A phenylalanine set among the acidic side chains of a helix is the landmark of this site on a PID domain-containing protein from Strongyloidea. It offers a binder nonpolar surface with negative charge close beside it. The binder here is a nanobody, and both chains are numbered sequentially, without an antibody numbering scheme.

Target sequence: MDFTFSTCYLGDTKVRFFERFDSHNNVTHESYRSNEENVVDQIENAQIDGILPVEANELQKVNVRVSKHGVWISRNVDSTTVDRIPLVNIVFSLAYDDGFNKYNVAMVVKARQYEPEYKCHVFQCNSLREADEFLRKIDHLFDSVVDTIERREAEECEWVDV

Starting nanobody: QWQLVESGGGLVQAGGSLRLSCTASGFKLSRYYMAWYRQTAGNEREWVAFIFRMGNTEYAKSVKGRFTISRDNAKNTVYLQMNSLKPEDTAVYYCATFEGFSFDPDNAHWGQGTPVTVSS

This is the structural model for those sequences.
């Protein structure tokens, strides 16, 4: 069930959804932006502003472990923990072409504390295949957890139906 | 063949409440992102509420605090509880689901809609 792989980690930045969901009120080709497009725009603005790097260096290599407990990020060089992200906090993930021959994965998580905003972790992959593999493993774990919840709920409903 | 069927619409007085239901068949809606949209005559569909796969919710500013989206996985049904209704809430309400992470209405699966009329 566990999946471990190496990739590069650009860091994290704050992202917002509420404003972009509200901006879908009038859908035209030029005025419409999906949540994916809104997240990518915010990442790219953070890169323009110097908050996130555009390209990872050797010290930004990480090992990523994906399991039923979530996503654990550790530095490749010394195995120190960068972050541990519980699966229930992951809202969605996406892959995008950065336009410079890299494929990034943006993983959006709900804030752990009183913060009203979401946090986006950005990973830089060397290929679309690596990015897609990362996303597929996350989706597979979501499906596994949902299956477990549905079995428990079915057992409770069986009792109630009798 | 995925289907979404909305129900529960009707005529209600301003300040009243209404609960919409959207039942899925052909797939388990717990695996997907679900949303409610609404549309008035001559206008584009507008987003109302969203529920993520793990149960987090988001609302349009115009309905936050008055509407609640929820899900019953055992019944394969998503709900929209609408309280403190205003004449401006008059619309046809649509249930939608999104595969993957797109959230693009053009790539959504839509129900046929359920009309809601809020009289003043």

That phenylalanine, F142, initially meets R53 and M54 from the nanobody's second binding loop, CDR2. In CDR1, K28 and R31 form salt bridges farther along the helix, while in CDR3, F101 and F103 lie against F92 on a target strand.

All structures and effects come from comparing computed models, and none is measured. Each round edits the incumbent, the best design so far.

## Round 1: Y33N

Y33N, in CDR1, is predicted to stabilize the complex. The tyrosine rests on the target's F92, whereas the smaller asparagine only grazes V91. The nanobody shifts, bringing its N56 against the target's V88 and its K64 into a salt bridge with E115. Removing the ring may therefore allow a better overall seating. N33 enters the incumbent.

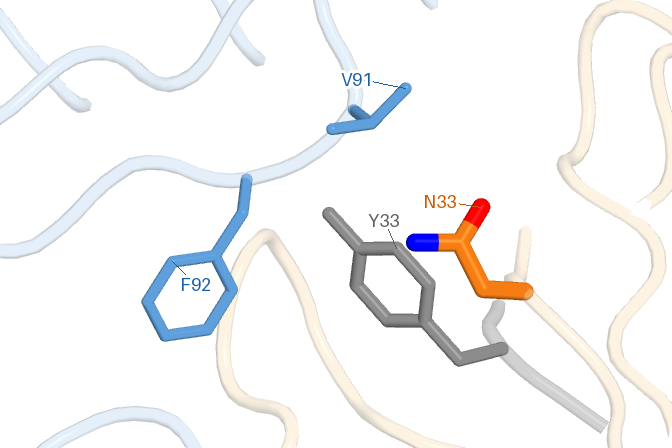
Y33N beside target V91 and F92, with the old side chain in gray, the new one in orange and the target's residues in blue. Dashes in these pictures mark polar contacts in a single prediction; the text goes by what most predictions agree on, which may be fewer bonds.

## Round 2: E58L

The CDR2 edit E58L is predicted to destabilize the complex greatly. Glutamate lies against the target's F18 and Y118, hydrogen-bonds to Y118 and pairs with K110. Leucine can make neither polar interaction, and the variant has no reliable pose. Those bonds apparently outweigh any repulsion from the target's nearby E115, and E58 stays.

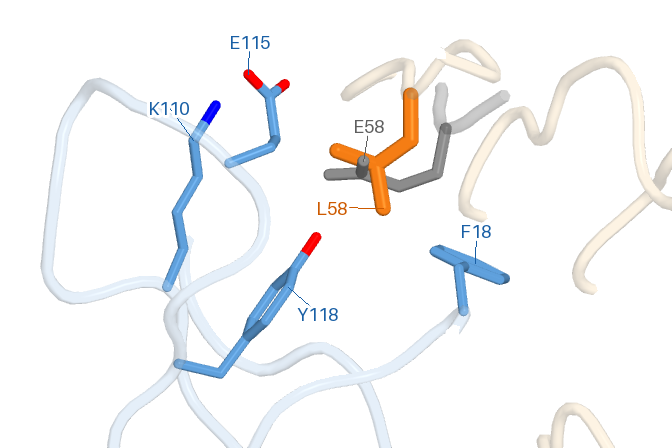
E58L among target F18, K110, E115 and Y118.

## Round 3: R53K, M54V and N56M

Together, R53K, M54V and N56M in CDR2 bring a large predicted destabilization. In the incumbent, R53 bridges the target's D139 and D143 while leaning on F142, M54 covers V88, F142 and V145, and N56 hydrogen-bonds to the backbone of V88. Lysine and valine have less reach, and methionine lacks the amide. Any of these could matter, but the variant cannot be placed with confidence, and it is dropped.

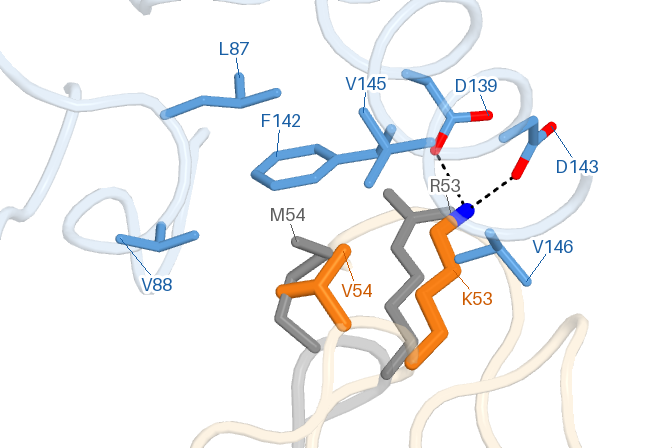
R53K and M54V near target V88, D139, F142, D143 and V145.

## Round 4: F52L and E58M

Pairing F52L with E58M in CDR2 is predicted to destabilize the complex severely. The ring of F52 contacts the target's F18 and V91, and leucine offers less surface there. Methionine, meanwhile, removes the carboxylate that pairs with the target's K110, which could be enough by itself. No dependable pose emerges, and the incumbent stands.

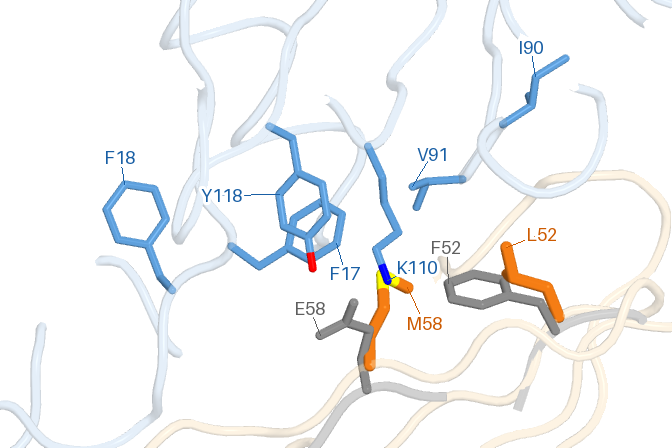
F52L and E58M with target F18, V91, K110 and Y118.

## Round 5: R31K and F101L

With R31K in CDR1 and F101L in CDR3, predicted stability falls sharply. R31 touches the target's V146 and pairs with D147 and E150. F101 spans strand and helix, contacting F92, S93, I138 and F142 among others. Both edits preserve chemical character while changing shape, but the new pose is too uncertain to show what goes amiss. The pair is set aside.

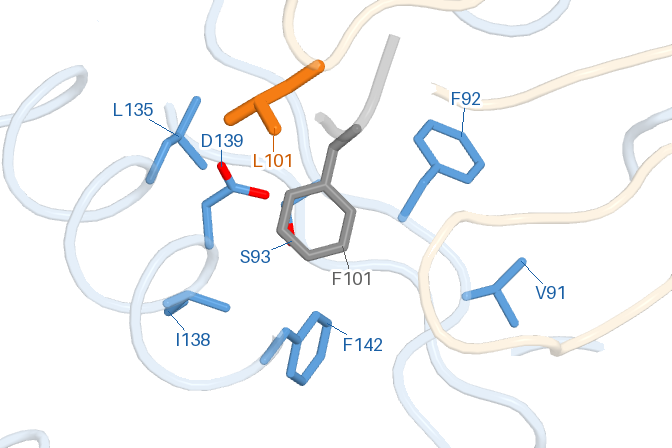
F101L amid target F92, S93, I138, D139 and F142.

## Round 6: F50M, F52H and P105I

F50M and F52H in CDR2, with P105I in CDR3, are predicted to destabilize the complex. Both phenylalanines meet the target's loop residue F18, and the proline rests on F21. Poorer aromatic packing is one possible cause and a looser CDR3 another, though the variant's placement is unresolved. The incumbent is unchanged.

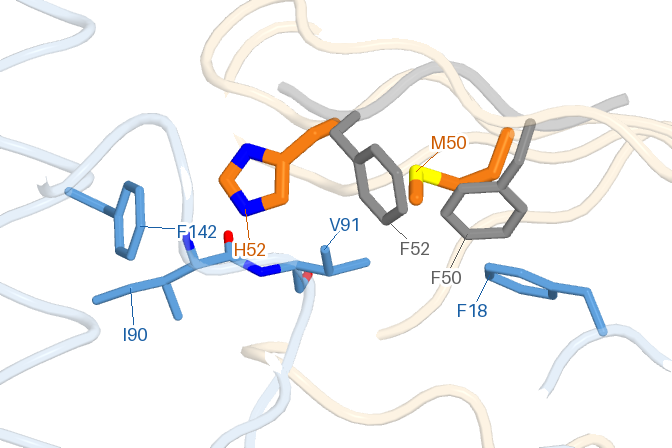
F50M and F52H near target F18, I90, V91 and F142.

## Round 7: L29I, F98S and A108L

A large destabilization is predicted for L29I in CDR1 combined with F98S and A108L in CDR3. None of the original residues holds a steady contact with the target, and the variant has no trustworthy pose, so contacts do not explain the result. These positions may support the loops from within. All three edits are discarded.

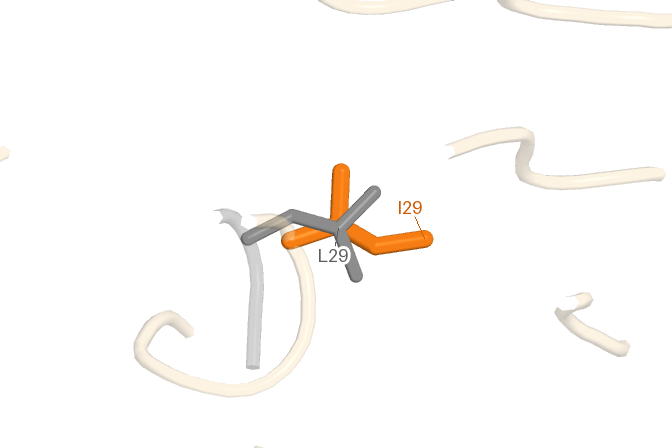
L29I, with no target residue close enough to be drawn.

## Round 8: F50I and E58P

The CDR2 edits F50I and E58P are predicted to destabilize the complex strongly. Both original side chains touch the target's F18, and E58 also bonds to K110 and Y118. Isoleucine gives up the ring, while proline removes the charge and constrains the backbone. Their effects cannot be separated, the modelled arrangement is doubtful, and neither is kept.

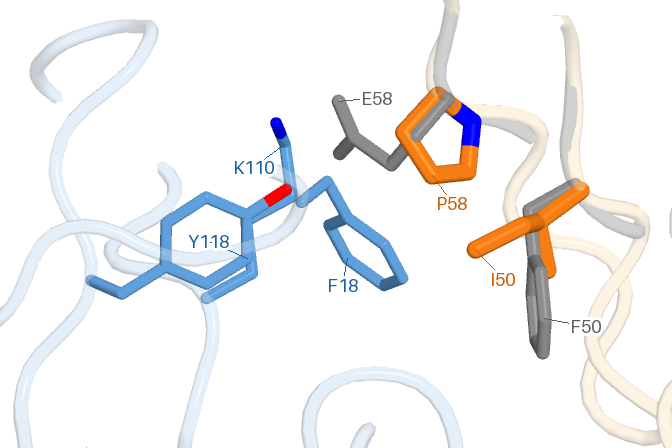
F50I and E58P laid onto the incumbent's pose, beside target F18, K110 and Y118.

## Round 9: E58Y and P105W

Introducing E58Y in CDR2 and P105W in CDR3 leaves the modelled complex far less stable. Tyrosine can hydrogen-bond but cannot replace the salt bridge to the target's K110, and tryptophan may be too bulky where proline meets F21. Without a settled pose, both explanations are tentative. The incumbent remains.

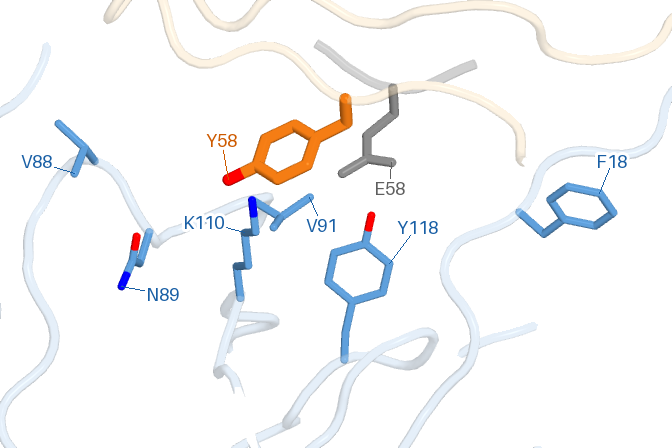
E58Y near target F18, V88, K110 and Y118.

## Round 10: S102A

S102A, in CDR3, is predicted to destabilize the complex. Serine only brushes the target's E36 and F92, yet removing its hydroxyl leaves the nanobody's position uncertain. Such light contacts hardly account for the loss, which might instead reflect a change in loop shape. S102 is retained.

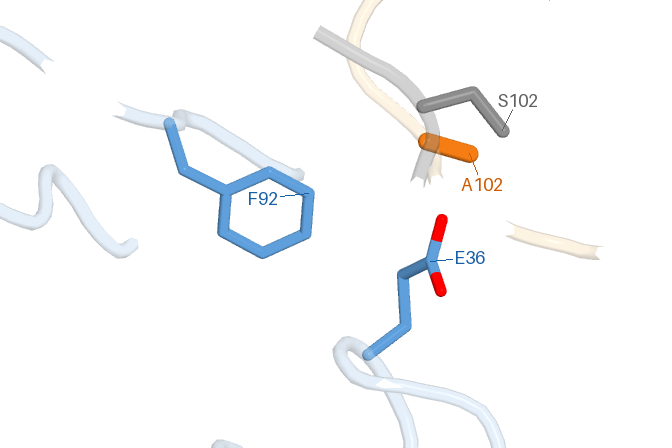
S102A beside target E36 and F92.

## Round 11: R53Y and E58Y

Two tyrosines in CDR2, R53Y and E58Y, are predicted to destabilize the complex heavily. They remove the charges that pair with the target's D139 and D143 on the helix and with K110 in a loop. The variant finds no convincing pose and is rejected. Since losing E58 could suffice, this round says little about position 53.

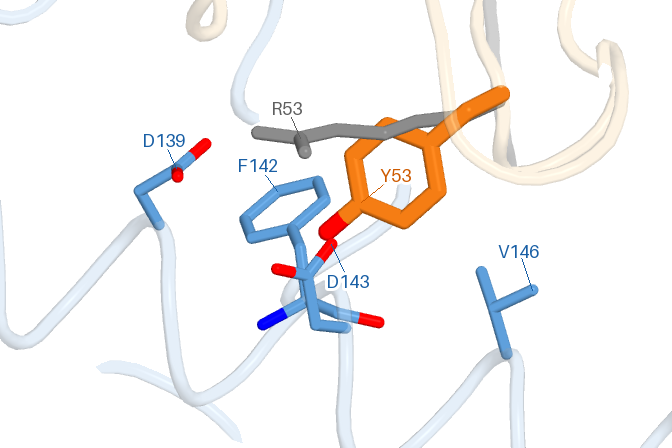
R53Y laid onto the incumbent's pose, with target D139, F142, D143 and V146.

## Round 12: K28R, R31K and F103L

K28R and R31K in CDR1, joined by F103L in CDR3, are predicted to stabilize the complex. R28 keeps the salt bridge to the target's E150 and adds D147, while position 31 moves from D147 and E150 to D143 and D147. L103 retains contact with the target's F17 and F92, gives up N35 and gains F18.

Elsewhere, the nanobody's R53 and K64 lose their bridges to D143 and E115. A better spread of CDR1 charge along the acidic helix may compensate, although no edit is isolated. All three join the incumbent.

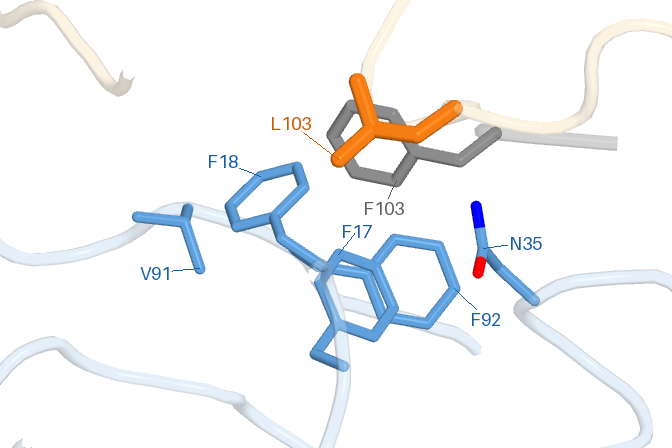
F103L among target F17, F18, N35, V91 and F92.

## Round 13: F101I

For F101I in CDR3, the prediction is a less stable complex. Isoleucine still touches the target's S93 and D139, but trades I138 and F142 for L135. The nanobody's E46 gains contact with R20, while its S30 leaves E150 and its F52 and L103 leave F18. A side chain branched so near the backbone may fit poorly between strand and helix. The edit is not adopted.

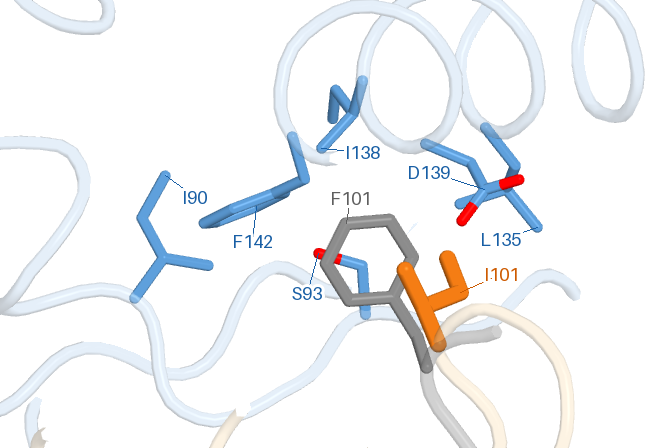
F101I with target S93, L135, I138, D139 and F142.

## Round 14: G100N

The CDR3 edit G100N is predicted to destabilize the complex by a wide margin. Either residue merely skims the target's D139, and changes elsewhere are mixed: D143 pairs with the nanobody's R53 instead of K31, F101 gains a contact, and S30 and N56 lose packing. This scarcely explains so large an effect; perhaps the loop needs glycine's backbone freedom. G100 stays.

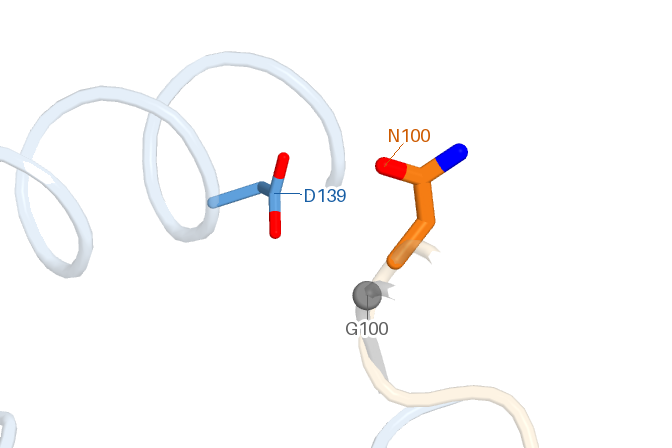
G100N next to target D139.

## Round 15: R53I and F101L

Combining R53I in CDR2 with F101L in CDR3 is predicted to stabilize the complex greatly. I53 gives up the salt bridge to the target's D139 but stays on F142. L101 lies against V91, F92 and F142, and its backbone hydrogen-bonds to D139 and to the backbone of S93.

The pose shifts as well. The nanobody's N33 now bonds to the backbone of V91, K31 meets V146 and W47 meets F17, while F50 and F52 leave F18 and S30 loses its packing against E150. Smaller side chains may let the nanobody settle closer to the strand. F101L also appears in the unfavorable round 5, so its value probably depends on the surrounding residues. Both edits are kept.

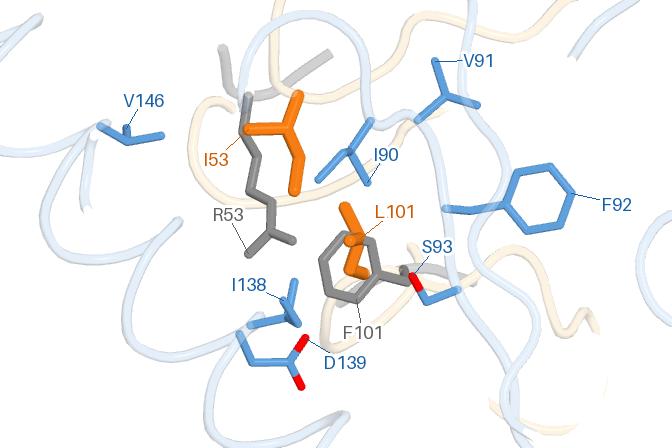
R53I and F101L near target V91, F92, S93, D139 and V146.

## The resulting design

The best design overall carries K28R, R31K, Y33N, R53I, F101L and F103L. Its interface is modelled with confidence, and its complex is predicted to be far more stable than the starting one.

Final nanobody: QWQLVESGGGLVQAGGSLRLSCTASGFRLSKYNMAWYRQTAGNEREWVAFIFIMGNTEYAKSVKGRFTISRDNAKNTVYLQMNSLKPEDTAVYYCATFEGLSLDPDNAHWGQGTPVTVSS

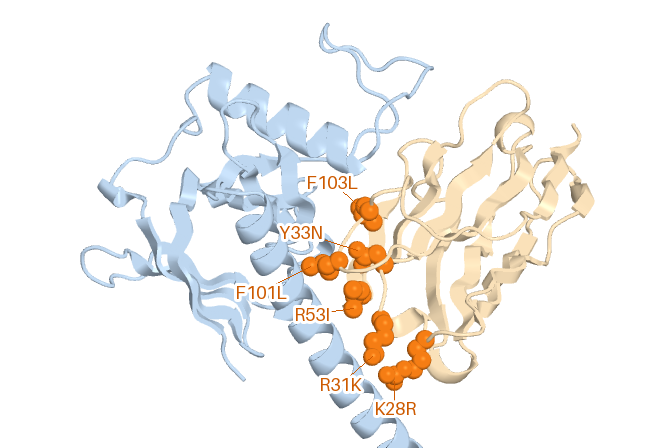
The whole final complex, with the target in pale blue, the nanobody in pale orange and the side chains that differ from the start as orange spheres.

The predictions favor positive side chains at binder positions 28 and 31, facing the target's D143, D147 and E150, and nonpolar ones at 53, 54 and 101 around F142. Leucine at 101, alongside isoleucine at 53, combines that packing with a backbone bond to the target's strand, which a compact asparagine at 33 also engages. The binder's F50, F52 and L103 gather around the target's F17. Position 58 favors glutamate, which keeps its hydrogen bond to Y118 in the final pose; every variant lacking it fares far worse.

The predictions discourage isoleucine at 101, asparagine in place of G100 and alanine in place of S102. They also counsel care with loop residues that make little contact with the target, since these may hold the contacting side chains in place.